# Shaping a minibinder against a helix-turn-helix transcriptional regulator

The starting design is a 73-residue helical minibinder that lays its second and third helices against a helix-turn-helix transcriptional regulator, while its first helix reaches a target loop. All structures and outcomes here are unverified predictions, computed rather than measured.

Target: MTDATDAARQEPPDPALRDPLDPDMFDPVCPSSAMPFRVGDKWTGMVVRCLEGGPRRFTELRTPLKAVTPKVLSETLRAMQRDGLLTRTAYDENPPRVEYALTPLGRSLVPLLDAARAWSETHLPHLLAARRDHRPDAP

Starting design: GPSKKEIKKNLIKEFAEKNKNLDEEKQILVVELYEALKDDDEDALKWGKEFAKEIEDEFGEDMKELLKAIFSD

This is the structural model for those sequences.
Amino acid sequence: MTDATDAARQEPPDPALRDPLDPDMFDPVCPSSAMPFRVGDKWTGMVVRCLEGGPRRFTELRTPLKAVTPKVLSETLRAMQRDGLLTRTAYDENPPRVEYALTPLGRSLVPLLDAARAWSETHLPHLLAARRDHRPDAP
Amino acid sequence: GPSKKEIKKNLIKEFAEKNKNLDEEKQILVVELYEALKDDDEDALKWGKEFAKEIEDEFGEDMKELLKAIFSD
């Protein structure tokens, strides 16, 4: 089976020349952290955000994904690969350098995540007010 | 002679050459330890050691020997 990422076994850009991921890209005080729902499994949306700007190695994802363990990350990436959201590419080196990149299907989640973020930003004051006023037996 | 880091990188290259059918988690670990040594990235090595501990029950003797050498002074 061929797909576009298998055909791209040409020399990748040098990882040392690309910008590192922002360690604070998932700031807990941002409106997205208050969302009452998430897209996919616990880490799926965050991984999509990490890969939005291009391919990344496994360890590069560590920086913004502060609470994830290596095994949980590997399981998340495997599940996303199984669902066709990303590809894993091993380059012709020894040991083979491995990178993960969004497929077109995986990239199609970006507008959904953007819409969810926009909804959260619009409704955050209402959500916070409702949570503050919550009483279990209120009419 | 080669530095301790270069010796460790060469050990990983030899292991990878001999072990081309590693499962995905072992392959990730081997590759990322090599890249961490190449980049002189201590935090990446520490995270790789955590990964090694998480999957250690799956290791054969040759992989245990490699990791012992990589994580020694």

The binder's Glu24, Glu25, Glu32, Glu35, Asp39 and Asp41 form salt bridges with a target surface rich in arginine and lysine. Its Ile28, Trp47 and Phe51 gather around the target's Phe58, and its Ala16, Val31 and Tyr34 rest against the target loop carrying Pro95 and Pro96. Each variant is made from the best design so far and compared with it.

## 1. How does the variant with Trp47 to Glu and Glu54 to Ser fare?

It is predicted to fare far worse, and both swaps are dropped. In the binder's third helix, Trp47 lies against the target's Phe58, Arg62, Pro70 and Leu73. Glutamate gains a salt bridge to Arg62 but abandons the rest of this largely nonpolar patch. Further along, Ser54 loses the hydrogen bonds that Glu54 makes to the target's Thr69 and Lys71 backbone. The binder's Glu25 and Asp41 also lose salt bridges. Either swap could account for the decline.

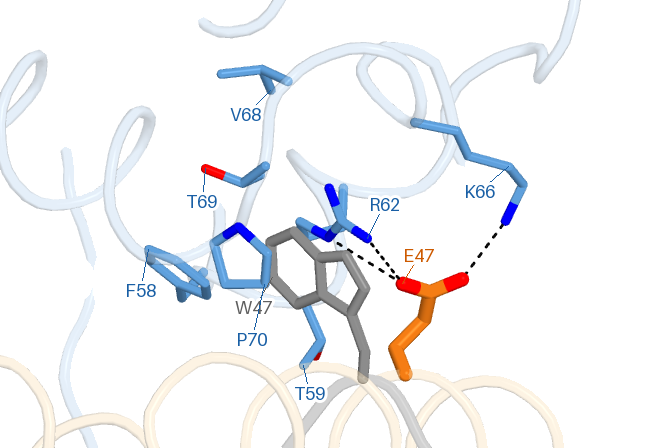
Trp47 to Glu near the target's Phe58, Arg62 and Pro70, with the old side chain in gray, the new one in orange and target residues in blue. Here and below, any dashes link polar atoms that lie close in one sampled model; the text counts only contacts that most of the models share.

## 2. Would Asp39 to Leu with Phe51 to Ile make the binder better?

Probably not; it looks far worse, and neither swap stays. Asp39, on the second helix, pairs with the target's Arg57, which uncharged leucine cannot do. Phe51, on the third, covers the target's Phe58, Pro70 and Lys71, and a smaller, branched isoleucine may fill that space poorly. The variant finds no reliable placement on the target, so these explanations rest on the old contacts alone.

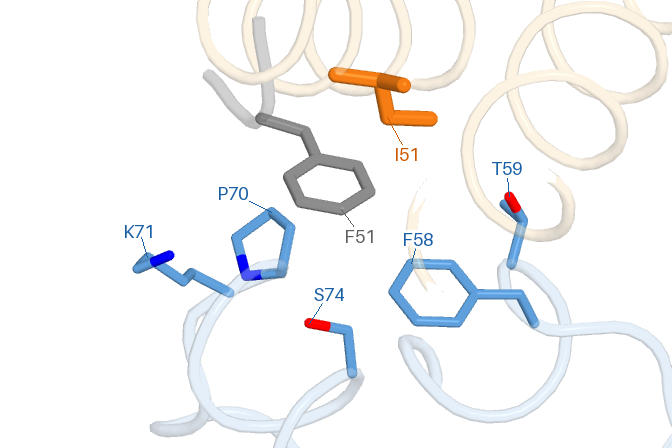
Phe51 to Ile, laid onto the earlier design's pose beside the target's Phe58, Pro70 and Lys71.

## 3. What's the likely effect of Glu25 to Trp with Phe51 to Trp?

Likely a large loss in binding, so both are discarded. Glu25, early in the second helix, forms salt bridges with the target's Lys71 and Arg78 and a hydrogen bond with its Ser74. Tryptophan removes that charge, while at position 51 it may be too bulky for the space phenylalanine occupies. Again the model cannot place the binder with confidence, and the blame cannot be divided.

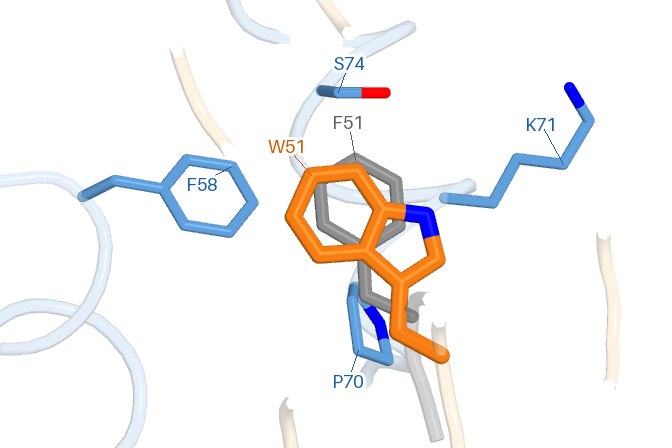
Phe51 to Trp, overlaid on the earlier design's pose with the target's Phe58, Pro70 and Lys71.

## 4. With Val31 to Ser, does the binder hold onto the target any differently?

Yes, it is predicted to hold on better, and this variant becomes the best design so far. Midway along the second helix, Val31 simply leans on the target's Pro96. Serine instead forms a hydrogen bond with that residue's backbone, and the binder's Trp47 picks up contact with the target's Thr59. A small hydroxyl side chain plausibly suits this spot because the loop offers an accessible backbone carbonyl.

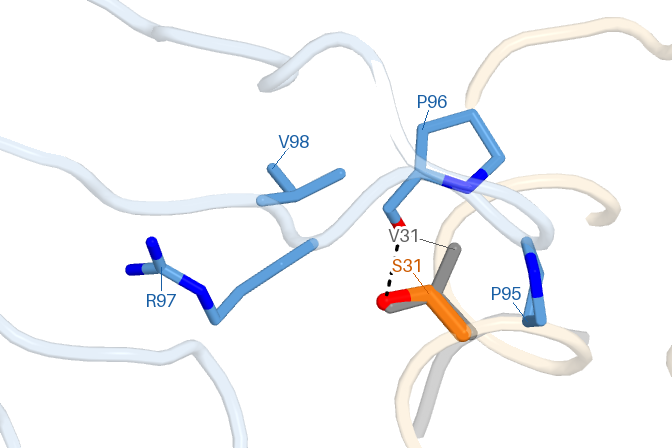
Val31 to Ser beside the target's Pro95, Pro96, Arg97 and Val98.

## 5. Would you keep the variant with Asp43 to Glu and Glu54 to Asp, or drop it?

It could go either way, since predicted binding hardly shifts, and the swaps are not carried forward. Position 43, in the third helix, only grazes the target's Arg62 with either acid. The shorter Asp54 still rests against the target's Lys71 but loses the hydrogen bonds to its backbone and to Thr69. Those bonds appear dispensable here, perhaps because the acid remains close to a positive charge.

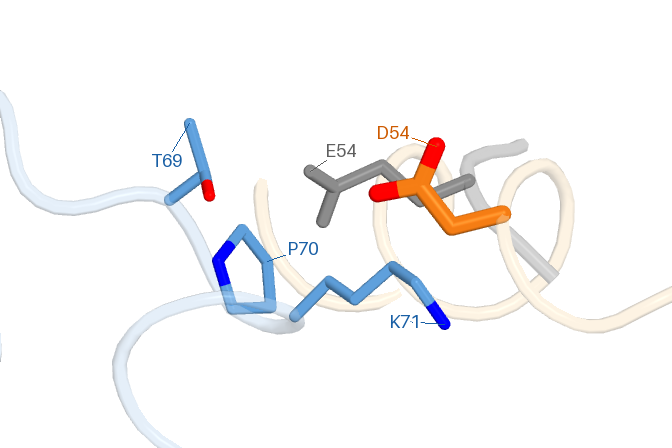
Glu54 to Asp next to the target's Thr69, Pro70 and Lys71.

## 6. Do Asp41 to Glu and Asp43 to Ile make this a weaker binder?

Yes, the model expects a weaker one, and both swaps are left behind. In the best design so far, both aspartates only brush the target's Arg62. Glu41, in the loop between the second and third helices, reaches the target's Arg57 for a salt bridge, while Ile43 makes no lasting contact. The binder's Val30 also meets the target's Pro95. These contacts do not explain the loss.

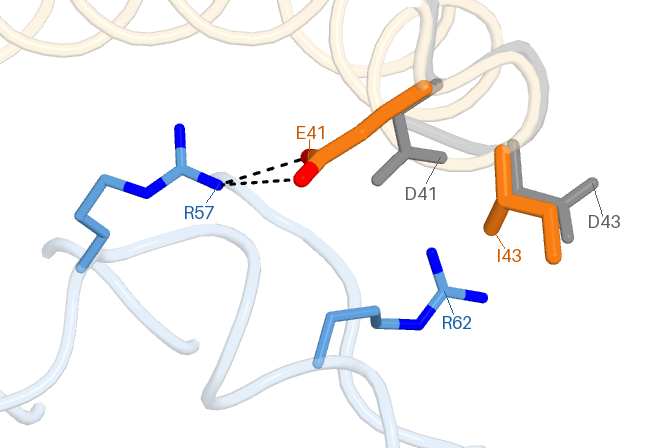
Asp41 to Glu and Asp43 to Ile, with the target's Arg57 and Arg62.

## 7. How does the Glu25 to Tyr variant compare with the best design so far?

It fares worse in the prediction, so Glu25 stays. Tyrosine lies against the target's Ser74 and Arg78, but the salt bridges to Lys71 and Arg78 and the hydrogen bond to Ser74 disappear. With only one residue changed, this suggests that a ring is a poor substitute for a negative charge between these basic side chains.

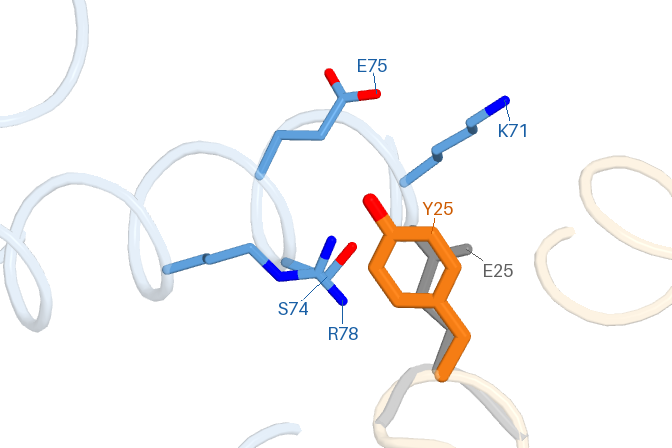
Glu25 to Tyr among the target's Lys71, Ser74, Glu75 and Arg78.

## 8. Would Ala16 to Thr improve the binder?

Probably not; it looks unchanged, and alanine remains. From the first helix, Ala16 touches the target's Pro95. Threonine preserves that contact and adds a hydrogen bond to the target's Asn94. The bond may bring little because polar groups at the edge of an interface can bond with water just as well.

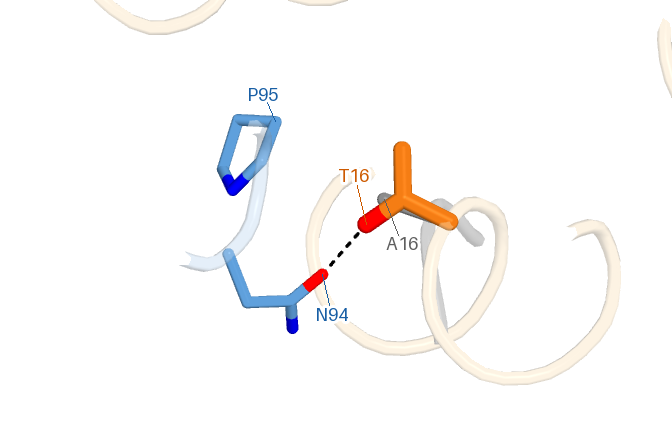
Ala16 to Thr beside the target's Asn94 and Pro95.

## 9. What is Ala16 to Lys likely to do?

It is likely to cost binding, and the swap is dropped. Lys16 gives up the contact with the target's Pro95 and makes a backbone hydrogen bond to Asn94 as the whole binder shifts. The binder's Asn19 and Lys20 now meet Asn94, and its Glu25 pairs with the target's Arg88. However, its Lys13 loses the bond to Asn94 and its Glu24 loses the salt bridge to Arg78. A long, charged side chain seems to unsettle a spot that accommodates alanine or threonine.

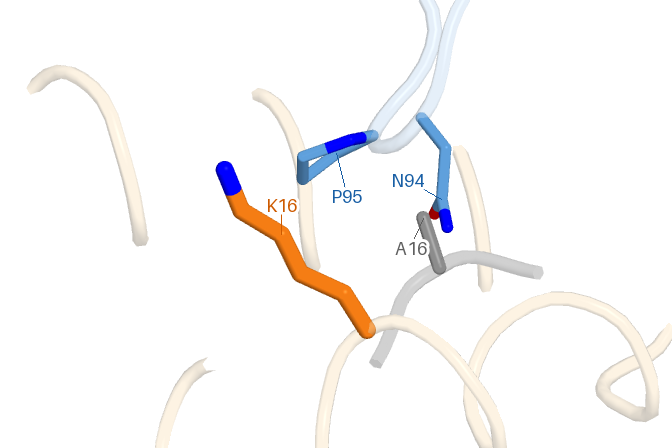
Ala16 to Lys at the target's Asn94 and Pro95.

## 10. If we swap Trp47 to Phe and Glu54 to Gln, does the binder's hold change?

Yes, the modelled hold improves, and this variant, which retains Ser31, becomes the best design so far. Phe47 keeps tryptophan's contacts with the target's Phe58, Thr59, Arg62, Pro70 and Leu73 and also reaches Thr69, so the smaller ring may sit more snugly. Gln54, a neutral side chain as long as glutamate, loses the hydrogen bond to Thr69 but still lies along the target's Lys71 and bonds to its backbone. The gain belongs to the pair, since neither swap is tested alone.

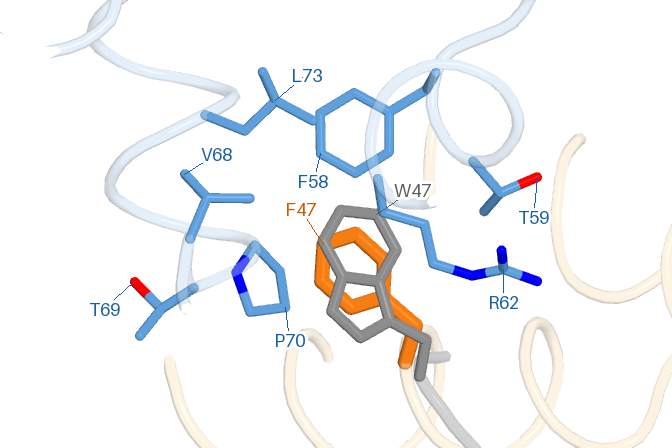
Trp47 to Phe among the target's Phe58, Thr59, Arg62, Thr69, Pro70 and Leu73.

## 11. Would you keep or drop Glu25 to Tyr, now alongside Phe47 and Gln54?

Drop it; predicted binding suffers badly. Tyrosine again settles against the target's Ser74 and Arg78, this time with a hydrogen bond to Arg78. That apparently cannot replace glutamate's salt bridges, its bond to Ser74 and its packing against Lys71. The same swap has now lost ground in two different settings.

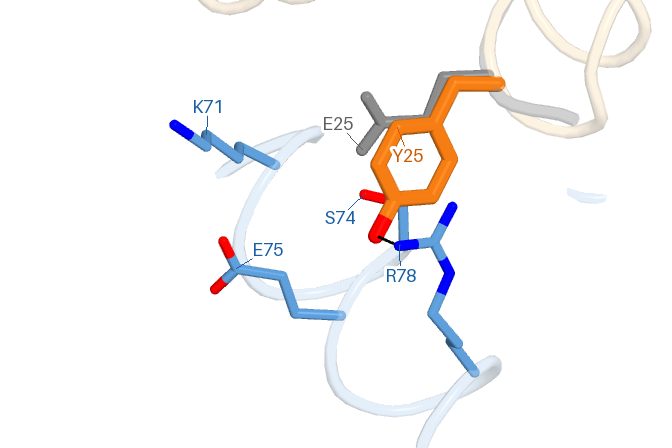
Glu25 to Tyr with the target's Lys71, Ser74, Glu75 and Arg78.

## 12. Do Ala16 to Thr and Glu35 to Asp weaken the binder?

Yes, it is predicted to be weaker, and neither swap is kept. Thr16 again bonds to the target's Asn94 and touches Pro95. On the second helix, Glu35 by now rests against the target's Arg57 without a salt bridge, close to the like charge of the target's Glu93. Asp35 forms that bridge and escapes the repulsion. The binder's Gln27 gains contact with Pro96, while its Glu17 loses a backbone hydrogen bond to Asn94. These mostly favorable changes leave the decline unexplained.

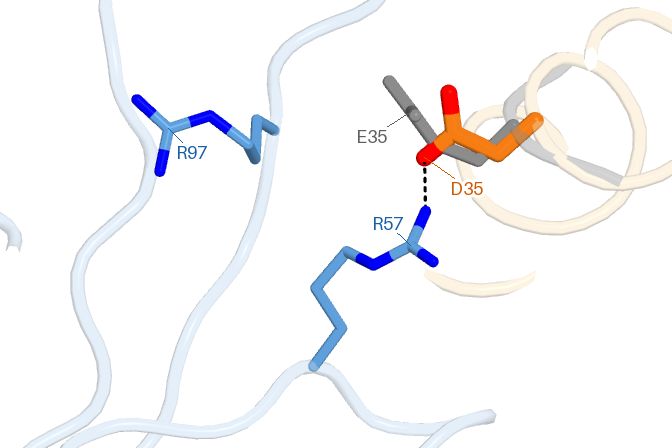
Glu35 to Asp near the target's Arg57 and Arg97.

## 13. How does the variant with Glu32 to Phe and Gln54 to Asp do against the target?

It is expected to do worse, so both swaps are set aside. Glu32, on the second helix, forms a salt bridge with the target's Arg57 and hydrogen bonds with both the side chain and backbone of Thr59. Phenylalanine lies against the target's Phe58, Thr59 and Arg62 but can make none of those bonds. Asp54 loses the bond to the target's Lys71 backbone, and the binder's Glu25 also lets go of Lys71. Aspartate was tolerated at 54 earlier, which casts suspicion on Phe32, though the surrounding design has since changed.

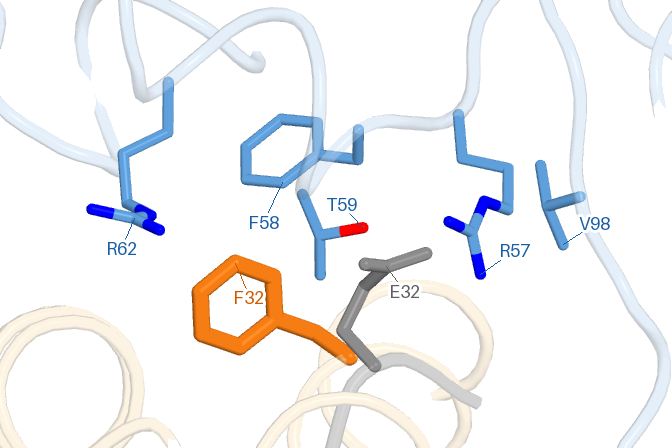
Glu32 to Phe by the target's Arg57, Phe58, Thr59 and Arg62.

## 14. Would Glu24 to Gln with Gln54 to Met make a better binder?

Probably not; it looks far worse, and both are dropped. Glu24, near the start of the second helix, pairs with the target's Arg78 and Arg88, whereas neutral Gln24 merely skims the target's Ala90. Met54 touches the target's Pro70 and Lys71 without the backbone hydrogen bond. The binder's Glu25 also leaves Lys71 and Ser74 for Arg88. The missing charge is a plausible cause, but methionine may contribute too.

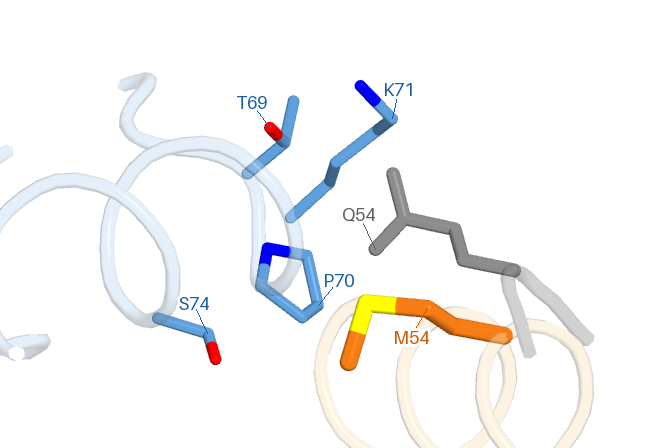
Gln54 to Met beside the target's Thr69, Pro70, Lys71 and Ser74.

## 15. What's the likely effect of Gln54 to Ser?

Likely a steep loss in binding, so glutamine stays. Serine still touches the target's Lys71 but no longer bonds to its backbone, and the binder shifts. Its Glu24 loses the salt bridge to the target's Arg78, while its Glu32 finds new partners in the target's Ser74 and Tyr100. Aspartate lost the same backbone bond without apparent cost in the fifth variant, so that bond is probably not the whole explanation. Serine may offer too little bulk, and no charge, to steady this end of the helix.

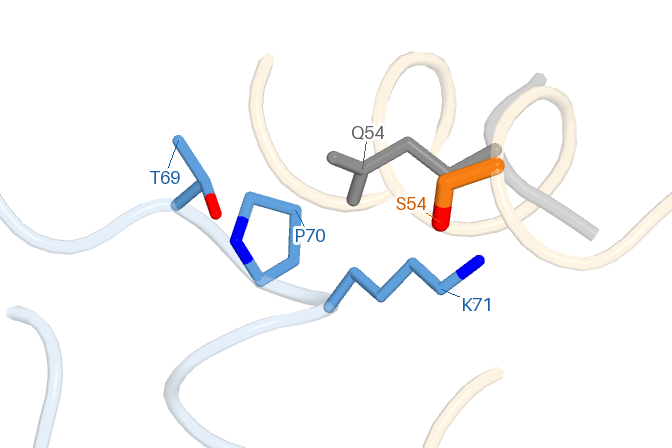
Gln54 to Ser at the target's Thr69, Pro70 and Lys71.

## 16. Does the Glu24 to Asp variant hold onto the target any differently?

Not really; the predicted hold is the same as before, and Glu24 is retained. Aspartate keeps the salt bridges to the target's Arg78 and Arg88, along with the packing and backbone hydrogen bond at Arg88. Charge seems to matter more than length here, perhaps because flexible arginines can adjust to either acid.

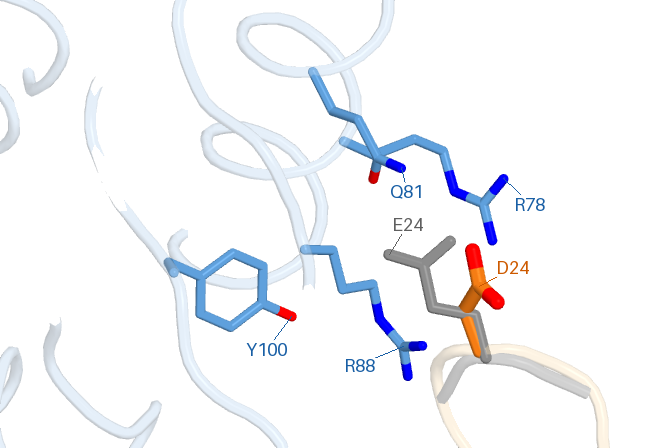
Glu24 to Asp near the target's Arg78, Gln81, Arg88 and Tyr100.

## 17. Would you keep the Glu35 to Val variant or drop it?

Either would do, as computed binding stays about level, and the swap is not adopted. Valine still rests on the target's Arg57 and removes the like charge near the target's Glu93. Elsewhere, the binder's Glu24 loses its salt bridge to Arg88. These effects may cancel, or position 35 may simply not need a charge.

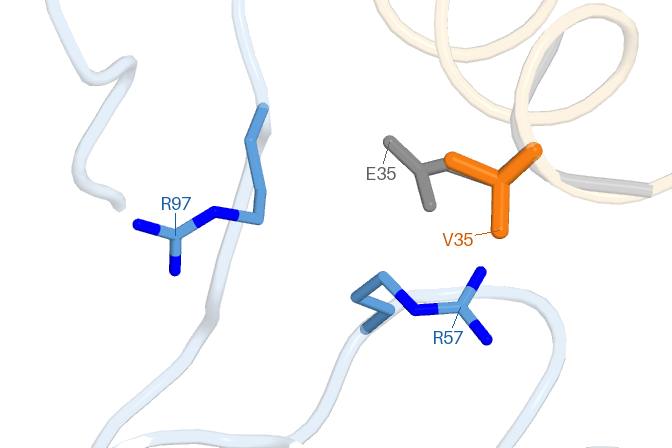
Glu35 to Val beside the target's Arg57 and Arg97.

## The resulting design

The best design overall is the tenth variant, which carries Val31 to Ser, Trp47 to Phe and Glu54 to Gln. It is predicted to bind better than the starting design, with a confidently modelled interface.

Final design: GPSKKEIKKNLIKEFAEKNKNLDEEKQILVSELYEALKDDDEDALKFGKEFAKQIEDEFGEDMKELLKAIFSD

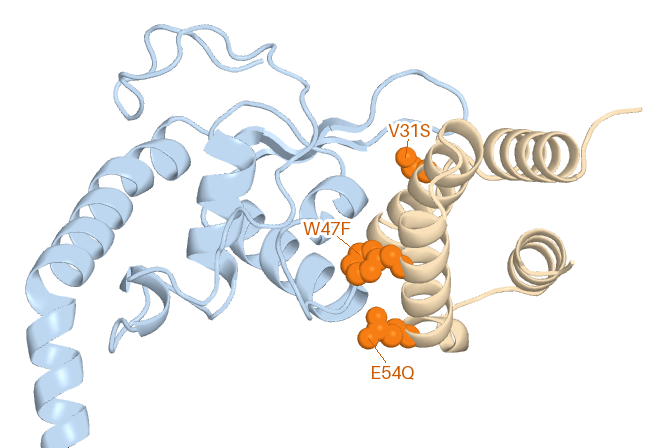
The whole final complex, with the target in pale blue, the binder in pale orange and the side chains that differ from the start as orange spheres.

## What does this target want from a binder?

The predictions favor an aromatic center bordered by acids. The binder's Phe47 and Phe51, with Ile28, cover the target's patch around Phe58 and Pro70. Variants that replace either ring with a nonaromatic residue, or enlarge the one at 51, all do far worse, although each carries a second swap.

Among the acids, the evidence is clearest for Glu25, facing the target's Lys71 and Arg78. Position 24 accepts glutamate or aspartate against the target's Arg78 and Arg88, and Glu32 appears well matched to its Arg57 and Thr59. Position 35 can do without its charge.

The model also prefers serine to valine at binder position 31, where it bonds to the target's Pro96 backbone, and a small residue at 16 beside Pro95. At 54, along the target's Lys71, it favors glutamine in combination with Phe47.

The predictions argue against aromatic rings in place of the acids at 25 and 32, lysine at 16 and serine at 54. They also caution against judging a swap by a single new contact, since several variants gain a salt bridge or hydrogen bond with no gain in predicted binding.